# Reading side-chain changes in a minibinder against cytochrome P460

The target is cytochrome P460 from Myxococcota.

Target sequence: MPVRRAALAGSVAVLLAACSNQHPESAEALWDELQAADYQAWARAPGYEARRPSATVHGDEVEIFINDVVVEALAGGPLGAWPDGSVVVKDGFEAGEPHIVVAMQKRGDAWFFAEYETSGEVVYSGDPHACTRCHDDGDDGILAFALPQ

Starting binder: SAAKYRALIRYYENLLARLRERQRDRRRRSRRGPRSRDDRAADERLERVIRAVEQRLDQLRQELAAAQ

Every structure and binding effect described here is computed rather than measured.

## 1. Positions 18 and 52

The binder takes methionine in place of Arg18, which hydrogen-bonds to the target's Ala41 backbone, and tryptophan in place of Ala52, which grazes target Glu72 and Ala75. Judged against the incumbent, so far the starting design, the pair confers greatly diminished predicted binding. No reliable pose emerges. A lost hydrogen bond or crowding by tryptophan could be responsible.

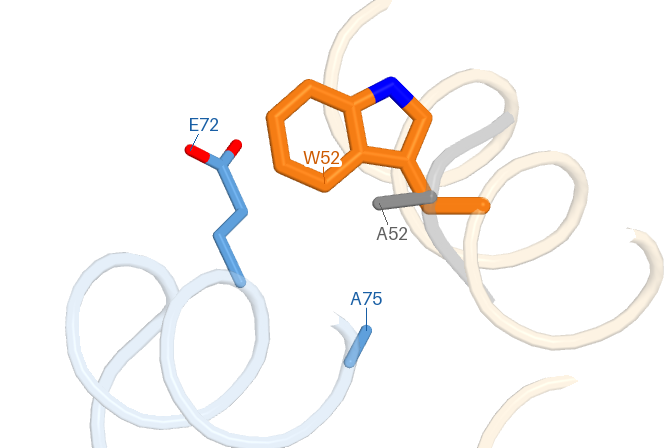
Tryptophan in place of Ala52 near target Glu72 and Ala75, with the old side chain gray, the new one orange and target residues blue. In every panel, a dashed line is a polar contact in that particular model; only those that persist from model to model count as bonds in the text.

## 2. Position 22

This variant has histidine in place of binder Arg22, which forms a salt bridge with target Asp68. After the change, predicted affinity is much lower. The binder cannot be placed with confidence. Histidine, shorter and mostly neutral, probably cannot sustain the bridge.

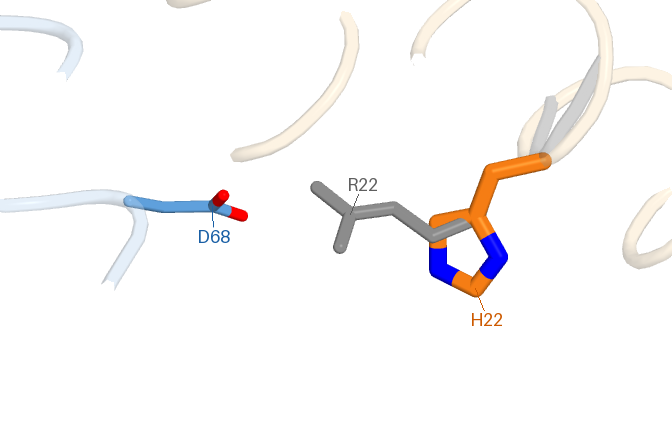
Histidine in place of Arg22 near target Asp68, overlaid on the earlier pose.

## 3. Positions 12 and 48

The binder receives leucine in place of Tyr12, which hydrogen-bonds to the target's Leu74 backbone, and tyrosine in place of Arg48, which packs and ion-pairs with target Glu72. Against the incumbent, the prediction is far worse. The pose is uncertain, and either lost polar interaction might explain why.

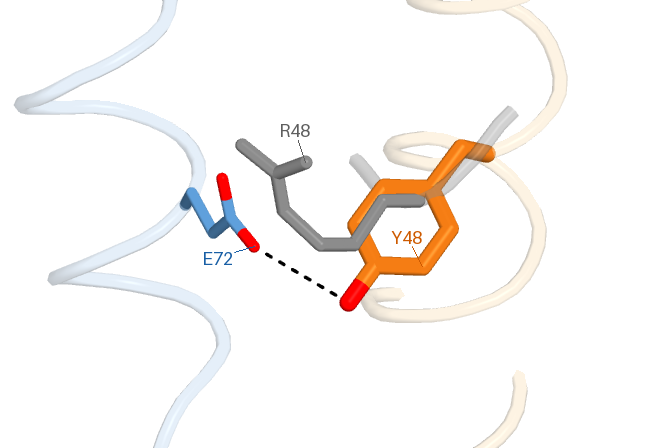
Tyrosine in place of Arg48 near target Glu72.

## 4. Position 22

Here the binder has lysine in place of Arg22, the partner of target Asp68. It is expected to show a large loss in affinity. No dependable pose appears, although the charge is kept. This suggests that arginine's reach or its forked hydrogen-bonding tip matters.

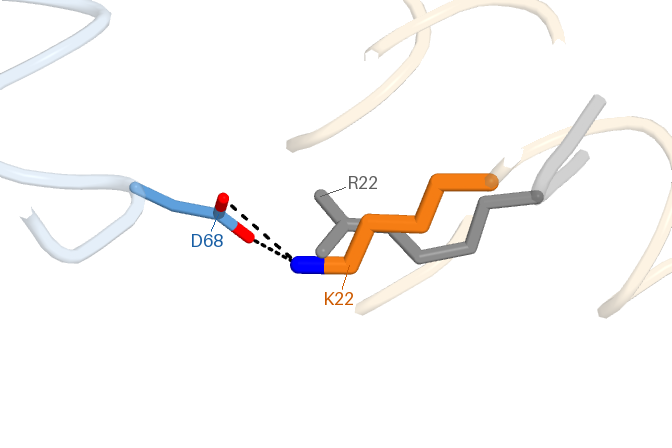
Lysine in place of Arg22 near target Asp68.

## 5. Positions 15 and 22

The changes are methionine in place of binder Leu15, which rests on target Ala43 and Val71, and glycine in place of binder Arg22, which pairs with target Asp68. In short, much weaker binding is predicted. The placement is unresolved. Losing Arg22 could suffice, so we learn little about methionine.

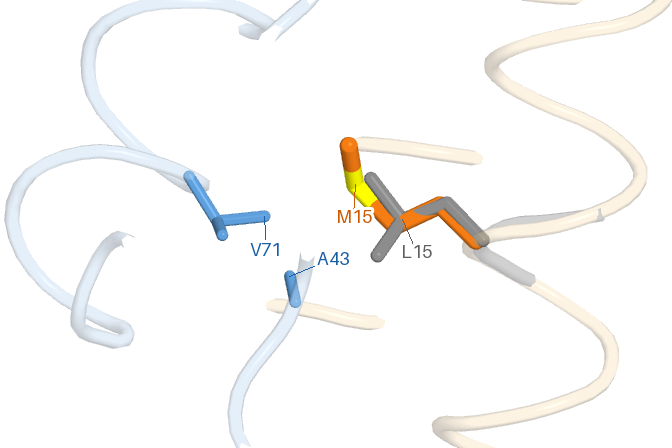
Methionine in place of Leu15 near target Ala43 and Val71, overlaid on the earlier pose.

## 6. Position 17

This variant puts proline in place of binder Ala17, which has no steady contact with the target. Judged against the incumbent, it confers improved predicted binding and becomes the new incumbent.

Proline makes no steady contact either, but others shift. Binder Tyr12 now packs against target Ala75, and binder Arg45 against target Asp68 and Val69. Binder Leu15 leaves target Val71, and binder Arg48 loses its packing with target Glu72. Proline lacks the backbone NH that a helix uses for hydrogen bonding, so it may bend the first helix and reseat the binder.

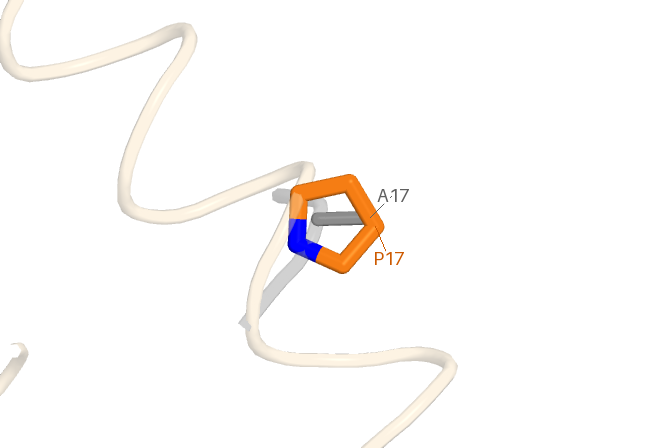
Proline in place of Ala17, with no target residue close enough to draw.

## 7. Position 46

The binder takes isoleucine in place of Leu46, which only brushes target Asp68. Afterward, predicted affinity is lower. Isoleucine makes the same faint contact, leaving the drop unexplained, though its branching near the backbone may suit the helix less well.

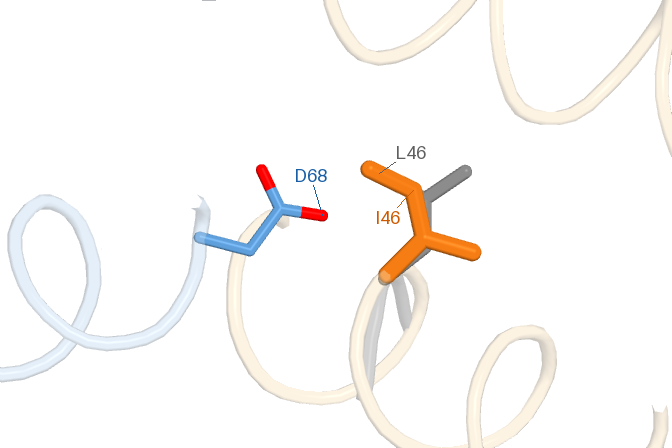
Isoleucine in place of Leu46 near target Asp68.

## 8. Positions 15 and 52

This binder has aspartate in place of Leu15, which packs against target Ala43, and arginine in place of Ala52, which skims target Ala75. The computed comparison with the incumbent is far worse. No convincing pose is found. Both changes put charge beside nonpolar surface, and arginine adds bulk, so either may be costly.

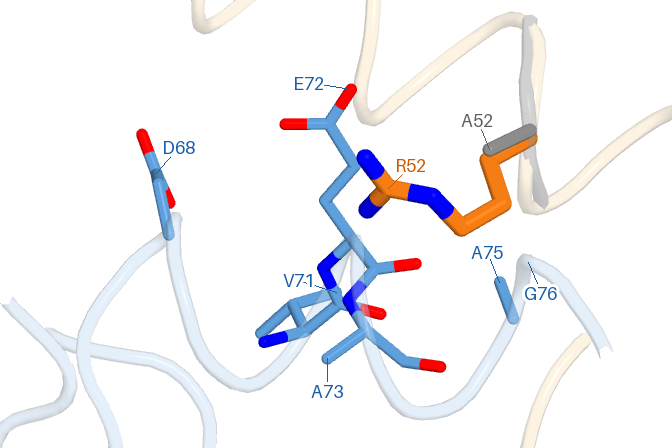
Arginine in place of Ala52 near target Val71, Glu72 and Ala75, overlaid on the earlier pose.

## 9. Positions 12 and 56

The binder receives proline in place of Tyr12, which engages target Leu74 and Ala75, and histidine in place of Arg56, which also lies against Ala75. It is predicted to lose much affinity. The binding mode is unclear. Both shorter residues may fall short of Ala75, and a second proline could disrupt the first helix.

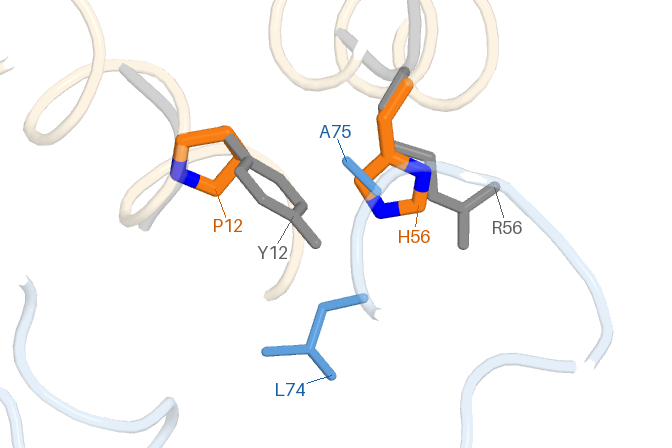
Proline in place of Tyr12 and histidine in place of Arg56 near target Leu74 and Ala75, overlaid on the earlier pose.

## 10. Positions 22 and 53

The changes are tyrosine in place of binder Arg22, which bridges to target Asp68, and leucine in place of binder Val53, which lightly touches target Val71 and Ala75. In brief, binding is expected to be far weaker. No trustworthy pose results. Tyrosine cannot form the salt bridge, which may mask any effect of leucine.

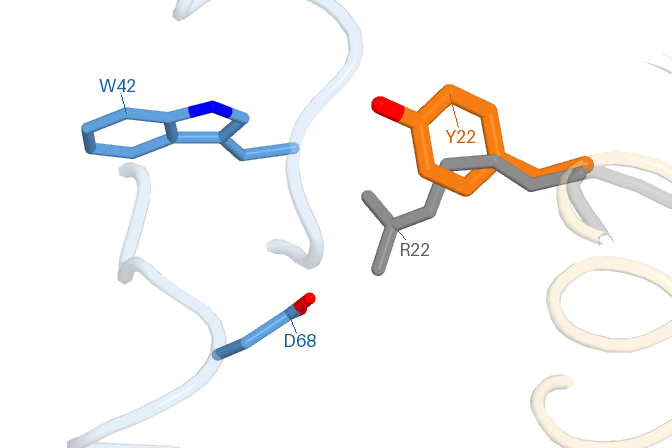
Tyrosine in place of Arg22 near target Trp42 and Asp68, overlaid on the earlier pose.

## 11. Position 12

Here the binder has arginine in place of Tyr12, which hydrogen-bonds to target Leu74 and packs against target Ala75. Relative to the incumbent, this confers sharply diminished predicted binding. The complex is poorly defined. This nonpolar patch probably suits an aromatic ring better than a flexible, charged chain.

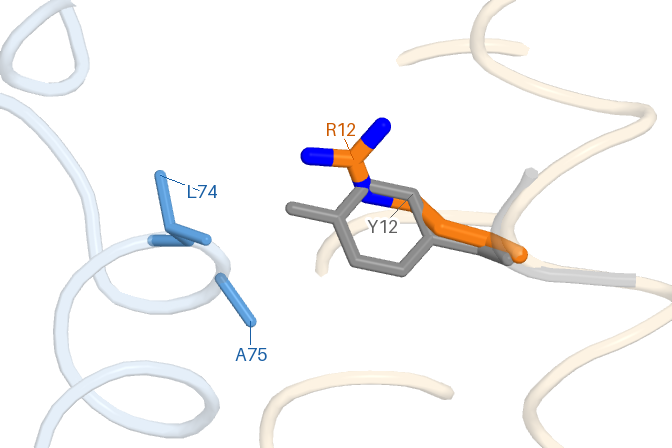
Arginine in place of Tyr12 near target Leu74 and Ala75, overlaid on the earlier pose.

## 12. Position 53

This variant has threonine in place of binder Val53, at the fringe of target Val71 and Ala75. After the change, computed affinity is much lower, and the pose is unreliable. Such light contacts hardly explain this. Threonine swaps a methyl for a hydroxyl, which may be unwelcome in nonpolar surroundings.

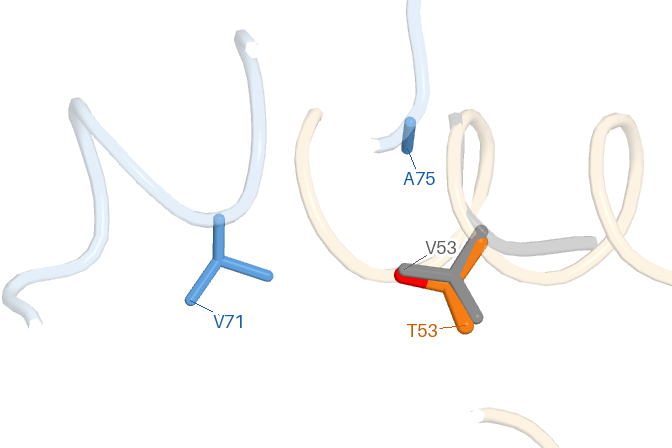
Threonine in place of Val53 near target Val71 and Ala75.

## 13. Position 46

The binder takes lysine in place of Leu46, which grazes target Asp68. Against the incumbent, it is predicted to be far worse.

Lysine packs against Asp68 and forms a salt bridge with it, but binder Arg22 loses its own bridge and binder Arg45 stops packing there. Lysine seems to displace better partners, so a new salt bridge need not be a net gain.

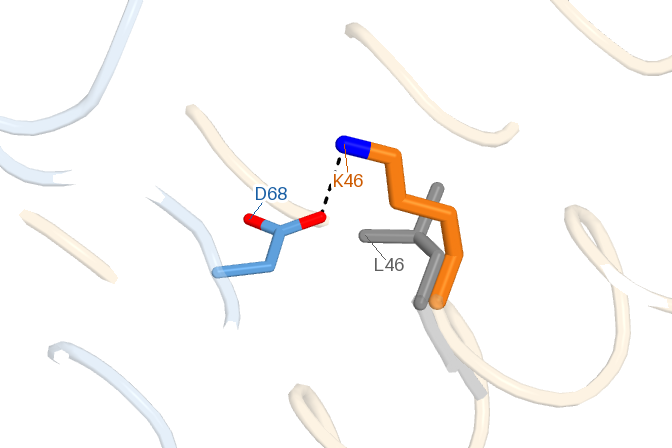
Lysine in place of Leu46 near target Asp68.

## 14. Positions 12 and 15

The binder receives tryptophan in place of Tyr12, which engages target Leu74 and Ala75, and valine in place of Leu15, which rests on target Ala43. It is expected to gain affinity over the incumbent, and both changes carry forward.

Tryptophan gives up the hydrogen bond but covers target Val71, Leu74 and Ala75, while valine keeps the Ala43 contact. Binder Arg22 adds packing with target Ala41 and Trp42, although binder Arg18 now sits near the like-charged target Arg44. Broader nonpolar coverage plausibly helps, but neither change can be credited alone.

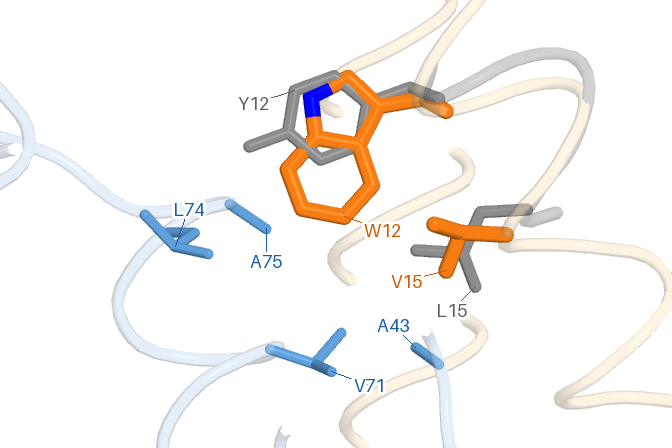
Tryptophan in place of Tyr12 and valine in place of Leu15 near target Ala43, Val71, Leu74 and Ala75.

## 15. Positions 18 and 49

The changes are asparagine in place of binder Arg18, close to target Arg44, and alanine in place of binder Val49, which packs against target Asp68, Val71 and Glu72. In short, better binding is predicted, and this variant becomes the incumbent.

Asparagine hydrogen-bonds to the target's Ala41 backbone, and alanine keeps Asp68 and Val71. Binder Leu19, Leu46 and Ala52 gain packing with target Val71, Asp68 and Glu72, respectively, while binder Trp12, Arg22 and Arg45 lose theirs with target Val71, Trp42 and Asp68. Relief of charge repulsion, a closer fit around the smaller alanine, or both could account for the gain.

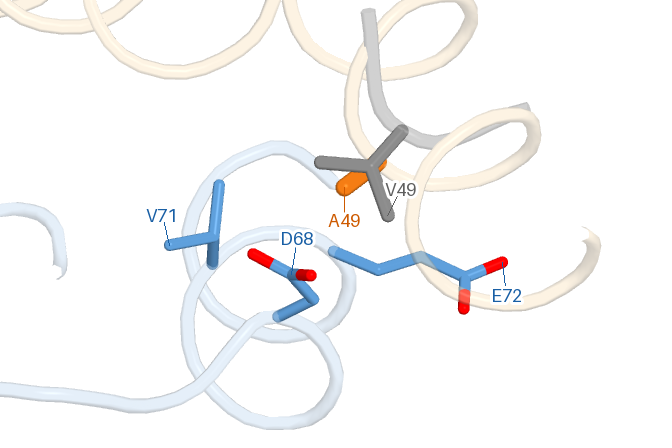
Alanine in place of Val49 near target Asp68, Val71 and Glu72.

## 16. Positions 52 and 53

This binder has arginine in place of Ala52, which packs against target Glu72, and alanine in place of Val53, which brushes target Val71 and Ala75. Judged against the incumbent, the pair confers greatly diminished modelled binding. No clear pose emerges. Arginine may be too large despite the nearby negative charge, or trimming valine may remove useful support.

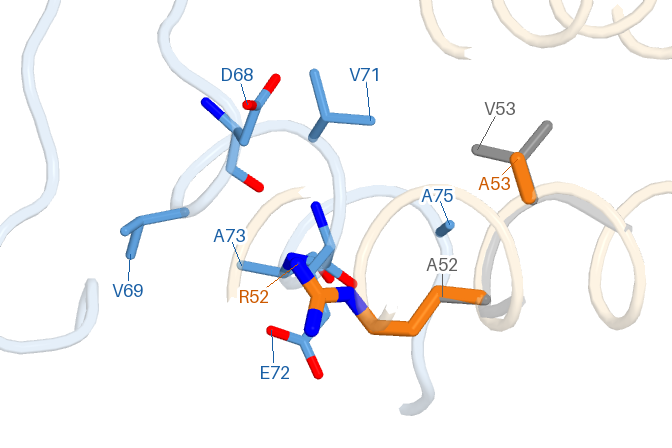
Arginine in place of Ala52 and alanine in place of Val53 near target Val71, Glu72 and Ala75, overlaid on the earlier pose.

## 17. Positions 15 and 22

The binder takes histidine in place of Val15, which touches target Ala43, and alanine in place of Arg22, which packs against target Ala41 and pairs with target Asp68. Afterward, predicted affinity is much lower.

Histidine reaches target Ala43 and Arg44, and binder Trp12 regains target Val71, but alanine makes no steady contact. Binder Asn18 loses its hydrogen bond, and binder Leu19 and Arg45 lose target Val71 and Val69. Removing Arg22 probably loosens the region, though histidine may contribute.

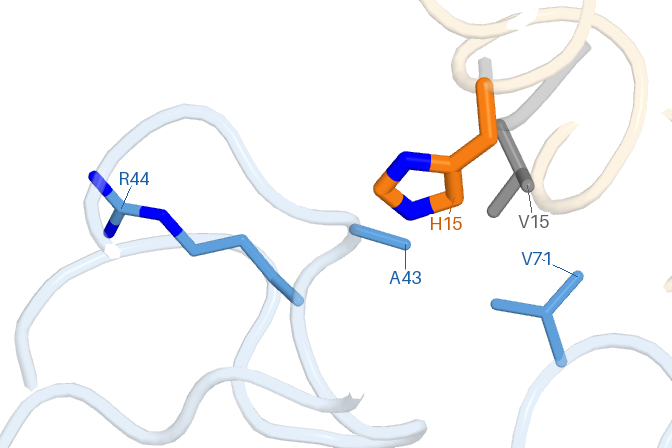
Histidine in place of Val15 near target Ala43, Arg44 and Val71.

## What the target wants from a binder

The best design is variant 15, carrying Trp12, Val15, Pro17, Asn18 and Ala49. It is predicted to bind far better than the starting design, with a confidently modelled interface.

Final binder: SAAKYRALIRYWENVLPNLRERQRDRRRRSRRGPRSRDDRAADERLERAIRAVEQRLDQLRQELAAAQ

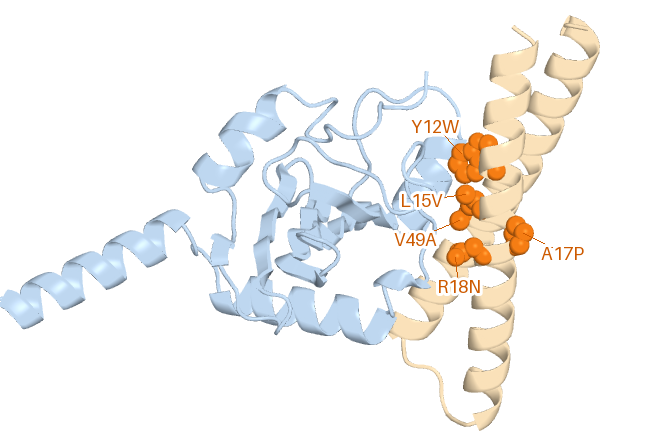
The final complex, with the target pale blue, the binder pale orange and the changed side chains as orange spheres.

On the binder's first helix, the predictions favor arginine at 22, facing target Asp68. Every variant that replaces it fares far worse, even with lysine. They also favor an aromatic ring at 12 over target Leu74 and Ala75, a compact nonpolar residue at 15 against target Ala43, and a neutral hydrogen-bond donor at 18 for target Ala41. Tryptophan, valine and asparagine are each supported only as part of a pair. Proline at 17 appears to help indirectly. Binder Tyr11, which hydrogen-bonds to target Arg44 and packs against target Ala45, Pro46 and Glu49, is never varied, nor is binder Leu19, on target Val71.

On the second helix, the favored design keeps small alanines at 49 and 52, leucine at 46 and valine at 53. Binder Arg48 pairs with target Glu72, binder Arg56 hydrogen-bonds to the backbone of target Ala75 and Gly76, and binder Arg45 packs against target Val69, though none is tested alone.

The predictions argue against a rival positive charge at binder position 46, arginine at 12 and a hydroxyl at 53. On the weaker evidence of paired changes, they also disfavor bulk at 52 and a positive charge at 18 beside target Arg44.